# Mutating a minibinder against a Coriobacteriales ATP-binding protein

The target is an ATP-binding protein from Coriobacteriales, or possibly one domain of it.

Target sequence: MSQNVSITVPADPEYARPVRMLAANLAVLAGLSVEDVEDARMVAEEGFVWCCATEPDAVAIEFKVGEGNVAISYAFGPSELAEDDQTSTYAELILSAVCDECSYDEATRTLRLTKSADVADA

The starting design is an 89-residue minibinder: MSERLRRLDELKEAFEEFDAGLDRMTPEEAKRELERRFGPFADLPEGRQFLEVSIHRVETAPRFGSDVPTLIRRFFKNLLRKGKAEARR

Co-folded model of the target and the binder:
Amino acid sequence: MSQNVSITVPADPEYARPVRMLAANLAVLAGLSVEDVEDARMVAEEGFVWCCATEPDAVAIEFKVGEGNVAISYAFGPSELAEDDQTSTYAELILSAVCDECSYDEATRTLRLTKSADVADA
Amino acid sequence: MSERLRRLDELKEAFEEFDAGLDRMTPEEAKRELERRFGPFADLPEGRQFLEVSIHRVETAPRFGSDVPTLIRRFFKNLLRKGKAEARR
Repeated sequence: MSQNVSITVPADPEYARPVRMLAANLAVLAGLSVEDVEDARMVAEEGFVWCCATEPDAVAIEFKVGEGNVAISYAFGPSELAEDDQTSTYAELILSAVCDECSYDEATRTLRLTKSADVADA
Repeated sequence: MSERLRRLDELKEAFEEFDAGLDRMTPEEAKRELERRFGPFADLPEGRQFLEVSIHRVETAPRFGSDVPTLIRRFFKNLLRKGKAEARR
């Protein structure tokens, strides 16, 4: 059974710290290893970096915490800035490398990430 | 062993040398070392992605208070793992 934790924060880089700290603590509650907790922390921050790149008013973040799994959804509204040609691209590269699932729905401006415990590393 | 797997092993060795000094580098030193050590791997997707992403995050880190050494290490490990899995197909 998963549990939901939701926050809404300004799309302001200073709020990256609360976001990554919450993600790390929830990953611990999900039972992730130390290394997977660090990955969860990193992907949560990169998702927030992506959201901030277009300077929306705020970012709504939902964490779904299960056994060995954390899923993160970011919903951020429209912004005045056009697509950031490098920041979001580089964030996506990190997310694609680290996340088990990563998808972005441009129509709803919703980014979804999943990090699960690594069971087959070798 | 495939040529790509061999190149990925060379990339790993370059990273290990870079990593040895990473905690002592200033941001400017890190960018120079990234370019110097990983520029030769720009023809390899993993090398190019690592170089470009890492330089960008070094430059943006102050805005977000990021732990850059940890980010670089975790990104590299995951990128290398994914690259080796793809090369074995």

The site is mostly helical. It combines an acidic stretch (target E35, E38, D39, E45 and E46) with nonpolar and aromatic surfaces around target P13, M42, V49, Y90, L93, I94, A97 and V98. The binder meets it with helix 3, helix 4 and the loop between them.

All structures and binding effects here are computed, not measured. Each candidate mutates the running best, initially the starting design, and is compared with it.

## 1. N78→R + L79→F

Is N78→R + L79→F predicted to improve binding, or is it a liability?

Result: A liability. In helix 4, N78's hydrogen bond to target D39 gives way to salt bridges with D39 and D118, while F79 reaches target L93 and A97. However, R78 sits near the positive target K115, and repulsion may offset those gains.

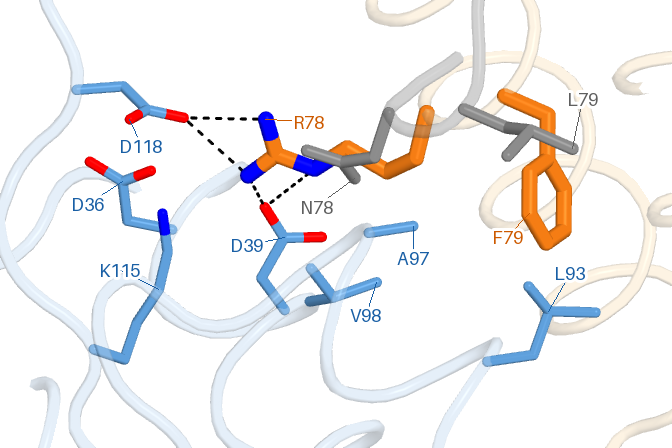
N78→R + L79→F near target D39, A97 and K115, with old side chains gray, new ones orange and target residues blue. In every panel, a dashed line is a polar contact in that particular model; only those that persist from model to model count as bonds in the text.

## 2. N78→W

Is predicted binding lower or higher after N78→W?

Result: Lower. Tryptophan lies against target S96 and A97, giving up the hydrogen bond to D39 and the contact with V98. Extra bulk seems a poor trade for that polar link.

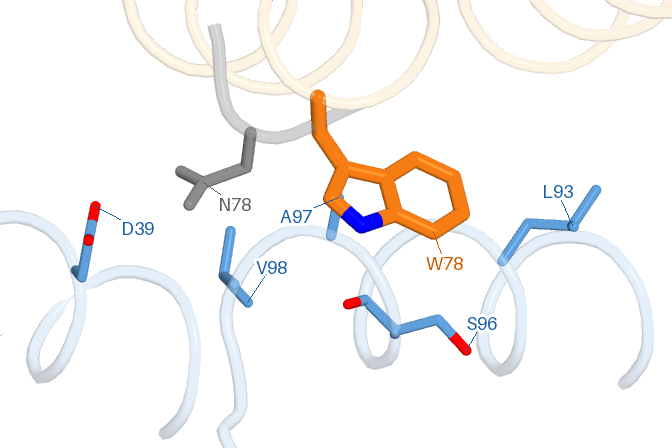
N78→W with target D39, S96, A97 and V98.

## 3. H56→W + T70→A

In which direction is H56→W + T70→A expected to shift affinity?

Result: Upward, and both mutations join the running best. In helix 3, W56 loses histidine's hydrogen bond to target T87 but still rests on T87 and Y90 and now reaches V49. Helix 4's T70 only grazed target E38, and alanine has no lasting contact. The broader ring plausibly helps, though the mutations are not tested separately.

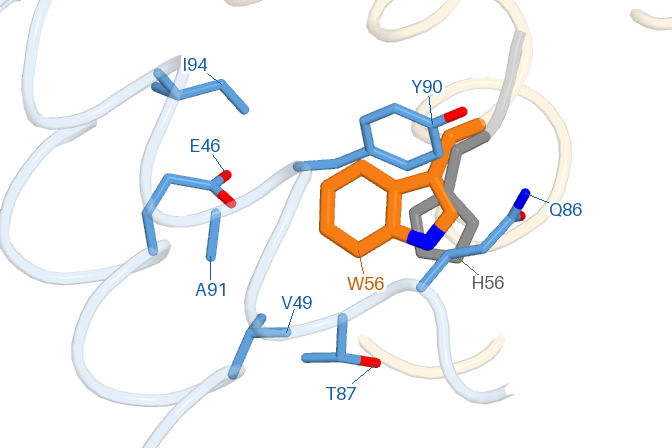
H56→W with target V49, T87 and Y90.

## 4. V53→I + D67→E

Does the prediction class V53→I + D67→E as affinity-enhancing, affinity-reducing or affinity-neutral?

Result: Strongly affinity-reducing, with no reliable binding arrangement. Helix 3's V53 nestles against target Y90, L93 and I94, whereas loop residue D67 hardly meets target R41. Crowding by isoleucine is possible but unproven.

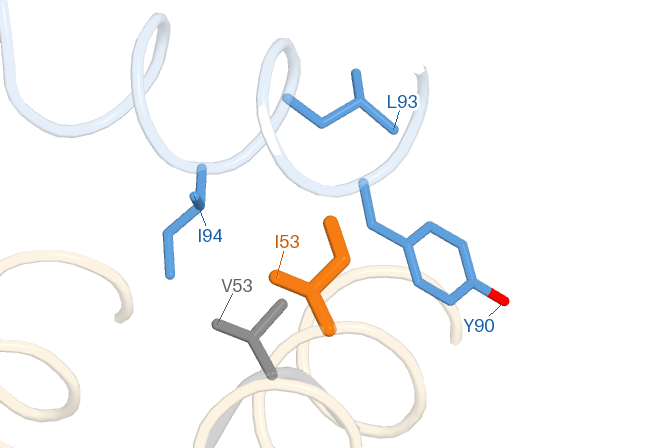
V53→I with target Y90, L93 and I94.

## 5. R57→L + L71→N

If we make R57→L + L71→N, do we lose predicted affinity?

Result: No, we gain it, and both are carried forward. Helix 3's L57 keeps contact with target I94 but surrenders arginine's salt bridges to E45 and E46. Helix 4's N71 stays against target M42 and adds a hydrogen bond to E45. Binder W56 also reaches I94. Together, the mutations may match nonpolar and polar partners better.

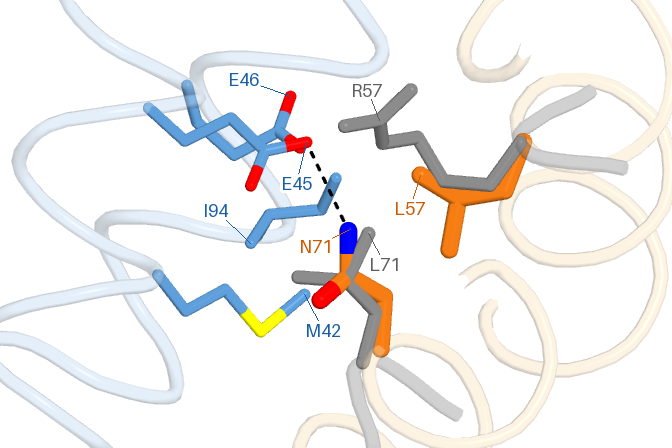
R57→L + L71→N with target M42, E45, E46 and I94.

## 6. L57→I + F64→M

Is L57→I + F64→M predicted to retain, exceed or fall short of the binding of the running best?

Result: It falls far short. I57 still touches target I94. In helix 3, M64 keeps the backbone hydrogen bond to target R20 and contact with A16, but loses P13, F48 and V49. A flexible chain probably covers this patch less well than a ring.

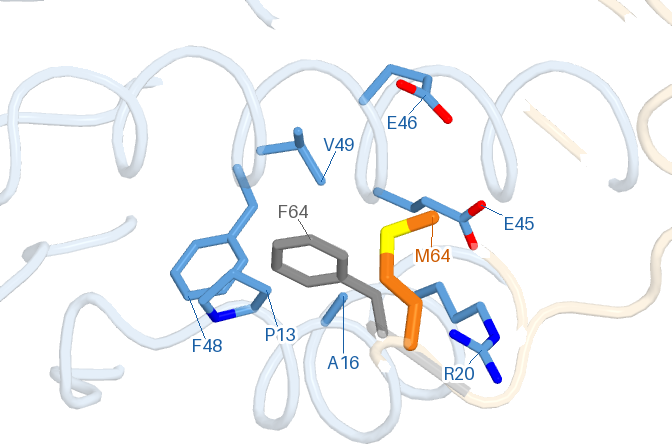
F64→M with target P13, A16, F48 and V49.

## 7. F75→Y + N78→L

Should we expect F75→Y + N78→L to help binding or hinder it?

Result: It hinders binding severely in the model, leaving no dependable complex. Tyrosine adds a hydroxyl where helix 4's F75 meets the nonpolar target I94 and A97. Leucine cannot replace N78's hydrogen bond to target D39. Either could be costly.

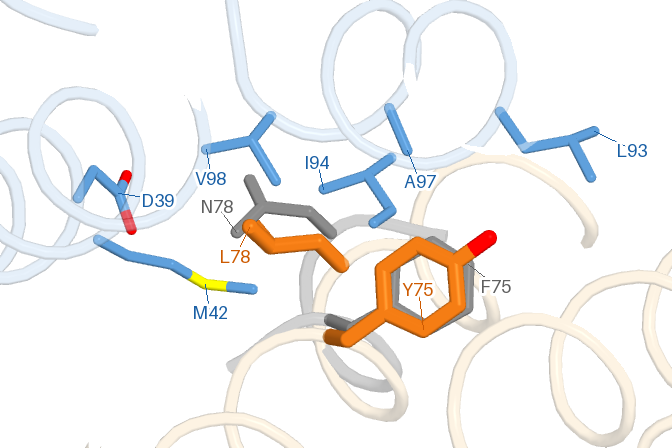
F75→Y + N78→L with target D39, I94 and A97.

## 8. Q49→A

After Q49→A, is computed binding lower or higher?

Result: Much lower. Helix 3's Q49 leans on target L93, and alanine makes no steady contact. Glutamine's length may help cover L93, although this loss alone hardly explains so large a drop.

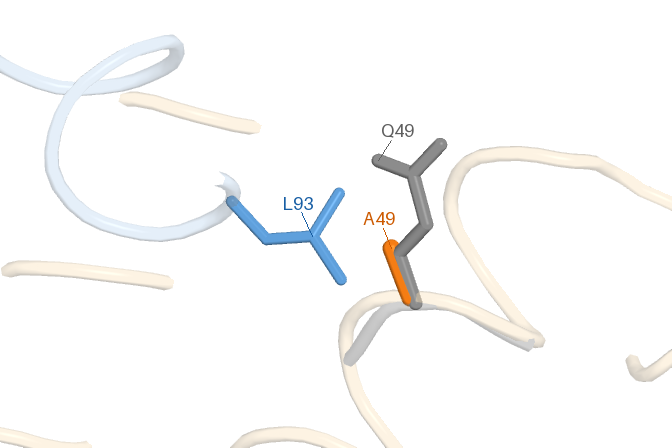
Q49→A beside target L93.

## 9. N71→F + R74→M

Which way is N71→F + R74→M predicted to move affinity?

Result: Sharply downward. F71 presses against target M42, E45 and E46 without asparagine's hydrogen bond. In helix 4, M74 loses arginine's salt bridges to target E35 and D39, and binder N78 also loses its bond to D39. Nonpolar side chains likely leave these acids poorly partnered.

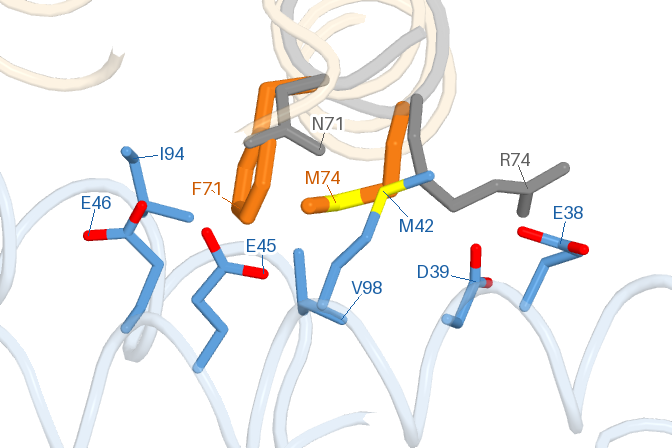
N71→F + R74→M with target D39, M42, E45 and E46.

## 10. V53→A

Is V53→A modelled as affinity-enhancing, affinity-reducing or affinity-neutral?

Result: Affinity-neutral, so the running best keeps valine. Alanine drops contact with target L93, keeps I94 and touches Y90, while binder W56 and L79 pick up target A91 and A97, respectively. These small adjustments may compensate for the shorter side chain.

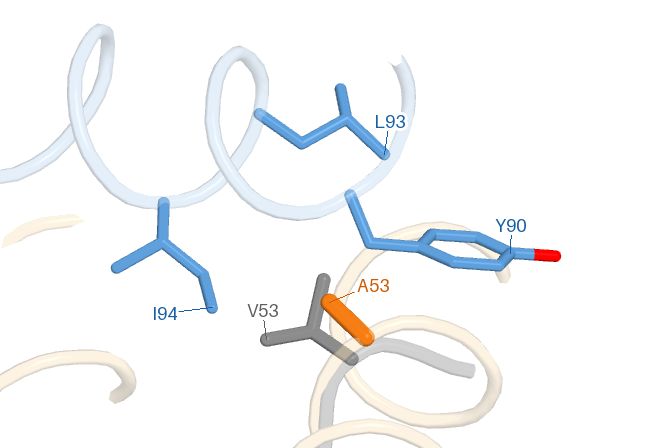
V53→A with target Y90, L93 and I94.

## 11. W56→F + N78→H

Would W56→F + N78→H cost us predicted affinity?

Result: Yes, it falls steeply, and the binder finds no convincing placement. Phenylalanine shrinks the ring that spans target V49, T87, Y90 and I94, while histidine replaces a hydrogen-bond partner of target D39. This candidate cannot separate their effects.

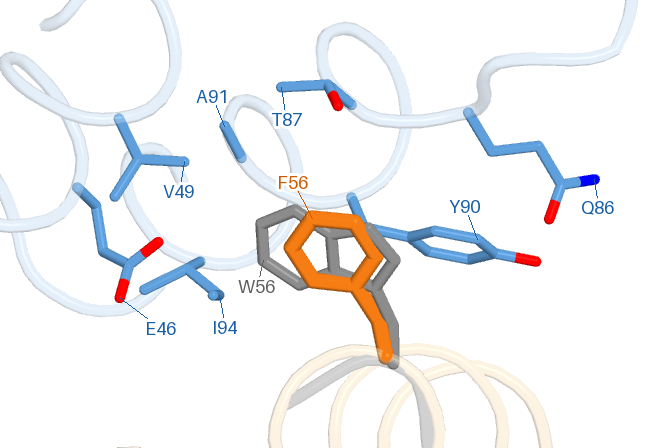
W56→F, laid onto the earlier design's pose, with target V49, T87, Y90 and I94.

## 12. E52→D + F64→I

In the model, does E52→D + F64→I match, exceed or fall short of the running best's binding?

Result: It falls far short. Helix 3's D52 still meets target Y90. I64 touches target P13, E45 and V49, but loses A16, F48 and the backbone bond to R20. Losing the aromatic ring is again a plausible cause.

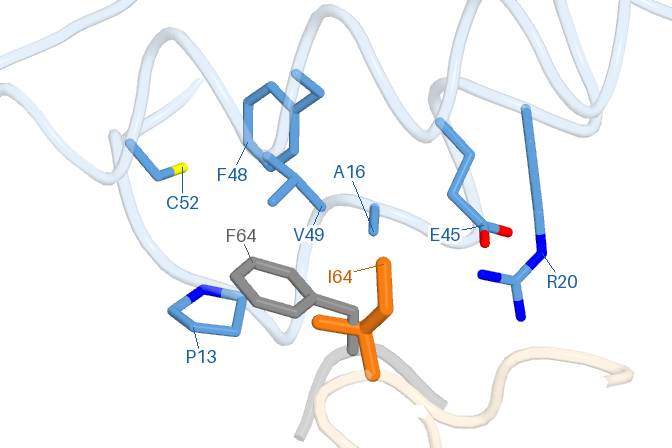
F64→I with target P13, A16, R20, F48 and V49.

## 13. R63→L + N71→E

Is R63→L + N71→E a predicted improvement or a liability?

Result: A severe liability, yielding no trustworthy complex. Helix 3's R63 only brushes target P13. Glutamate at binder position 71 would put negative charge near target E45 and E46, so repulsion is a reasonable suspicion.

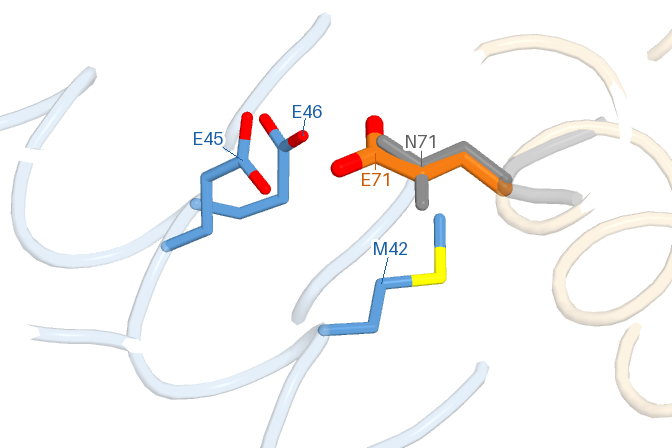
N71→E with target M42, E45 and E46.

## 14. L57→M + S66→N

Does L57→M + S66→N leave predicted binding lower or higher?

Result: Much lower. M57 leaves target I94 for E46. In the loop, N66 swaps serine's hydrogen bond with target E45 for bonds to R20 and E46. Binder F64 loses its backbone bond to R20, and W56 loses target T87. The new bonds apparently fail to repay this rearrangement.

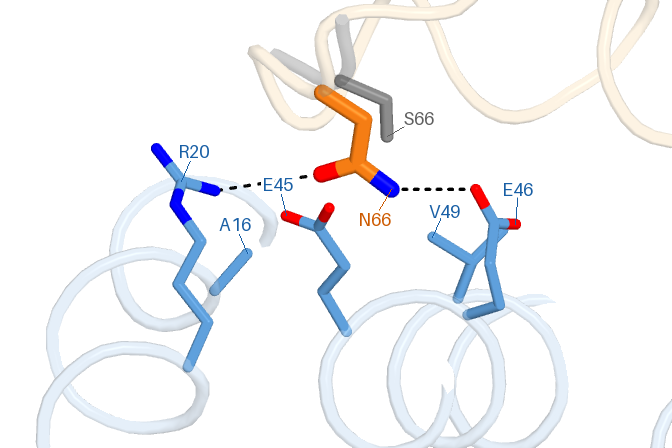
S66→N with target R20, E45 and E46.

## 15. N78→H

In which direction does N78→H shift computed affinity?

Result: Upward, and this becomes the running best. Histidine preserves the hydrogen bond to target D39 and contacts with A97 and V98, while also packing against D39. Binder R81 no longer sits close to the like-charged target K115. A compact polar ring seems to suit this spot, which suggests candidate 11 suffered from W56→F or from the combination.

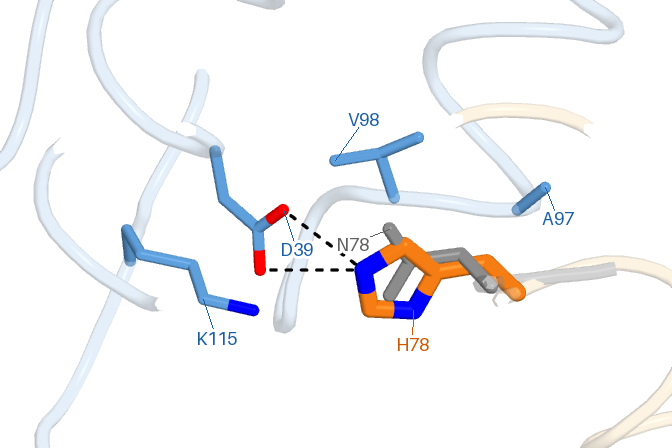
N78→H with target D39, A97, V98 and K115.

## 16. V53→M

Is V53→M expected to enhance affinity, reduce it or be neutral?

Result: Strongly affinity-reducing in the prediction, with no credible docked arrangement. Since alanine is tolerated here, methionine is probably too long for the space against target Y90, L93 and I94.

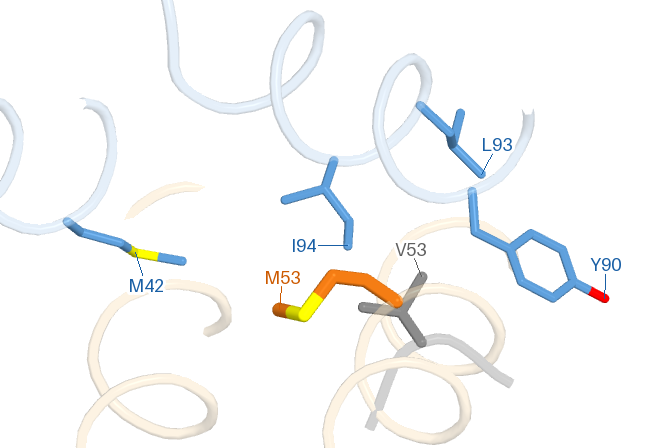
V53→M with target Y90, L93 and I94.

## 17. V53→T + R74→K

If we make V53→T + R74→K, is affinity predicted to drop?

Result: Yes, greatly, and the binder's position becomes uncertain. Threonine brings a hydroxyl to a largely nonpolar patch. Lysine keeps the charge but may not reproduce arginine's salt bridges to target E35 and D39 and its bond to the E35 backbone. Either mutation could be responsible.

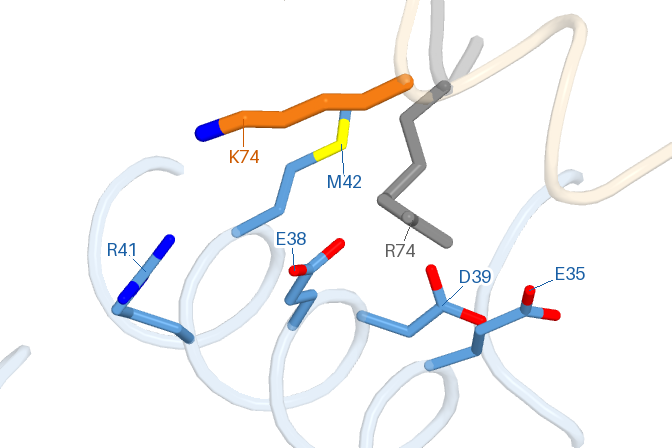
R74→K with target E35, E38, D39 and M42.

## 18. R63→L + F64→W

Does predicted binding with R63→L + F64→W retain, exceed or fall short of the running best's level?

Result: It falls short. L63 settles against target P13. W64 keeps target P13, F48, V49 and the backbone bond to R20, but trades A16 for C52. The larger ring may fit less well, though the contacts give no clear explanation.

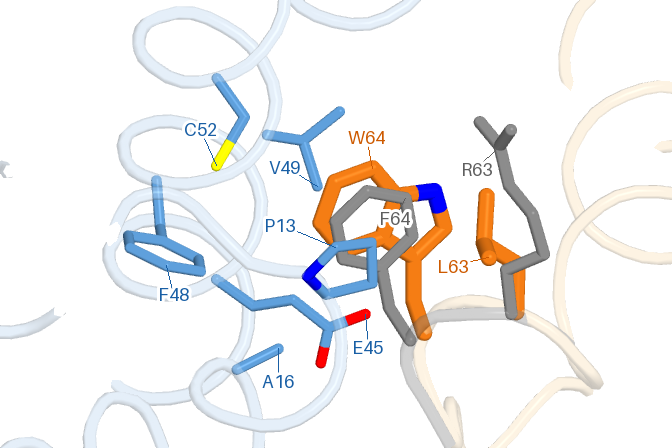
R63→L + F64→W with target P13, A16, F48, V49 and C52.

## 19. E52→L + G65→E

Is E52→L + G65→E expected to improve binding or be a liability?

Result: A major liability. L52 stays against target Y90 but loses glutamate's hydrogen bond to it. Loop residue E65 keeps the backbone bond to target R20 and gains a salt bridge with R17. The lost bond may matter, or the loop may need glycine's conformational freedom.

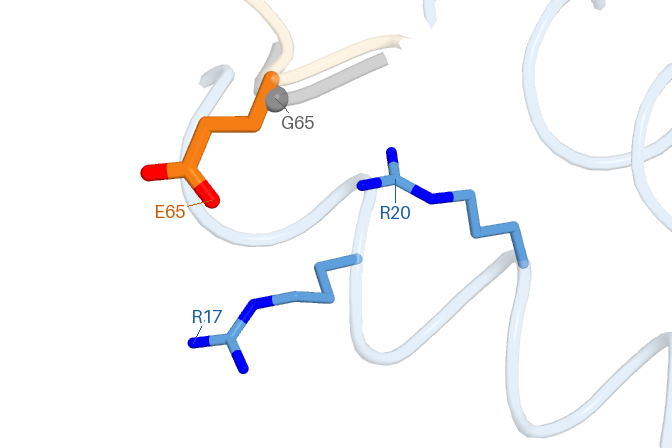
G65→E with target R17 and R20.

## The overall best

Candidate 15 is the overall best, carrying H56→W + R57→L + T70→A + N71 in place of leucine + N78→H. Its interface is modelled with confidence, and its predicted binding is far better than the starting design's.

Final sequence: MSERLRRLDELKEAFEEFDAGLDRMTPEEAKRELERRFGPFADLPEGRQFLEVSIWLVETAPRFGSDVPANIRRFFKHLLRKGKAEARR

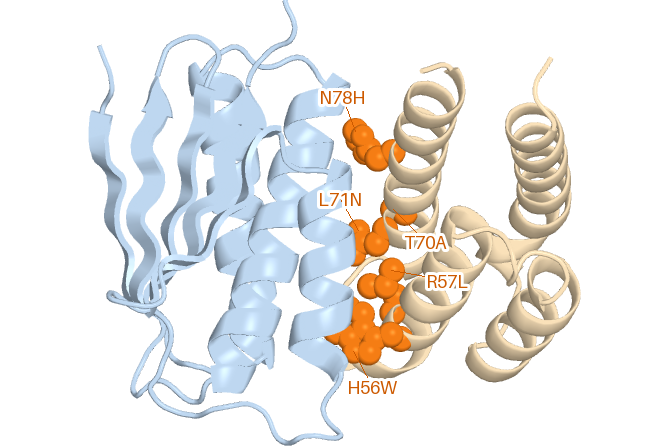
The final complex, with the target pale blue, the binder pale orange and side chains that differ from the start as orange spheres.

## What this target wants from a binder

The predictions favor close packing around target Y90, L93 and I94, supplied by binder Q49, a small nonpolar residue at 53 (valine or alanine), the broad ring of W56, and L57. Binder F75 extends this cover to target A97, and F64 fits the patch formed by target P13, A16, F48 and V49.

Elsewhere they favor polar partners. Binder R74 bridges target E35 and D39, with K77 also pairing with E35. Binder H78 hydrogen-bonds to target D39, E52 to Y90, and S66 to E45, while the backbone at binder F64 and G65 holds target R20. Binder N71 rests on target M42 and, in the final model, bonds to R41.

The predictions argue most directly against alanine at binder position 49, methionine at 53 and tryptophan at 78. Paired mutations also suggest avoiding replacements for W56, F64 or R74, and acidic or bulky nonpolar residues at 71. Added salt bridges alone do not ensure better predicted binding.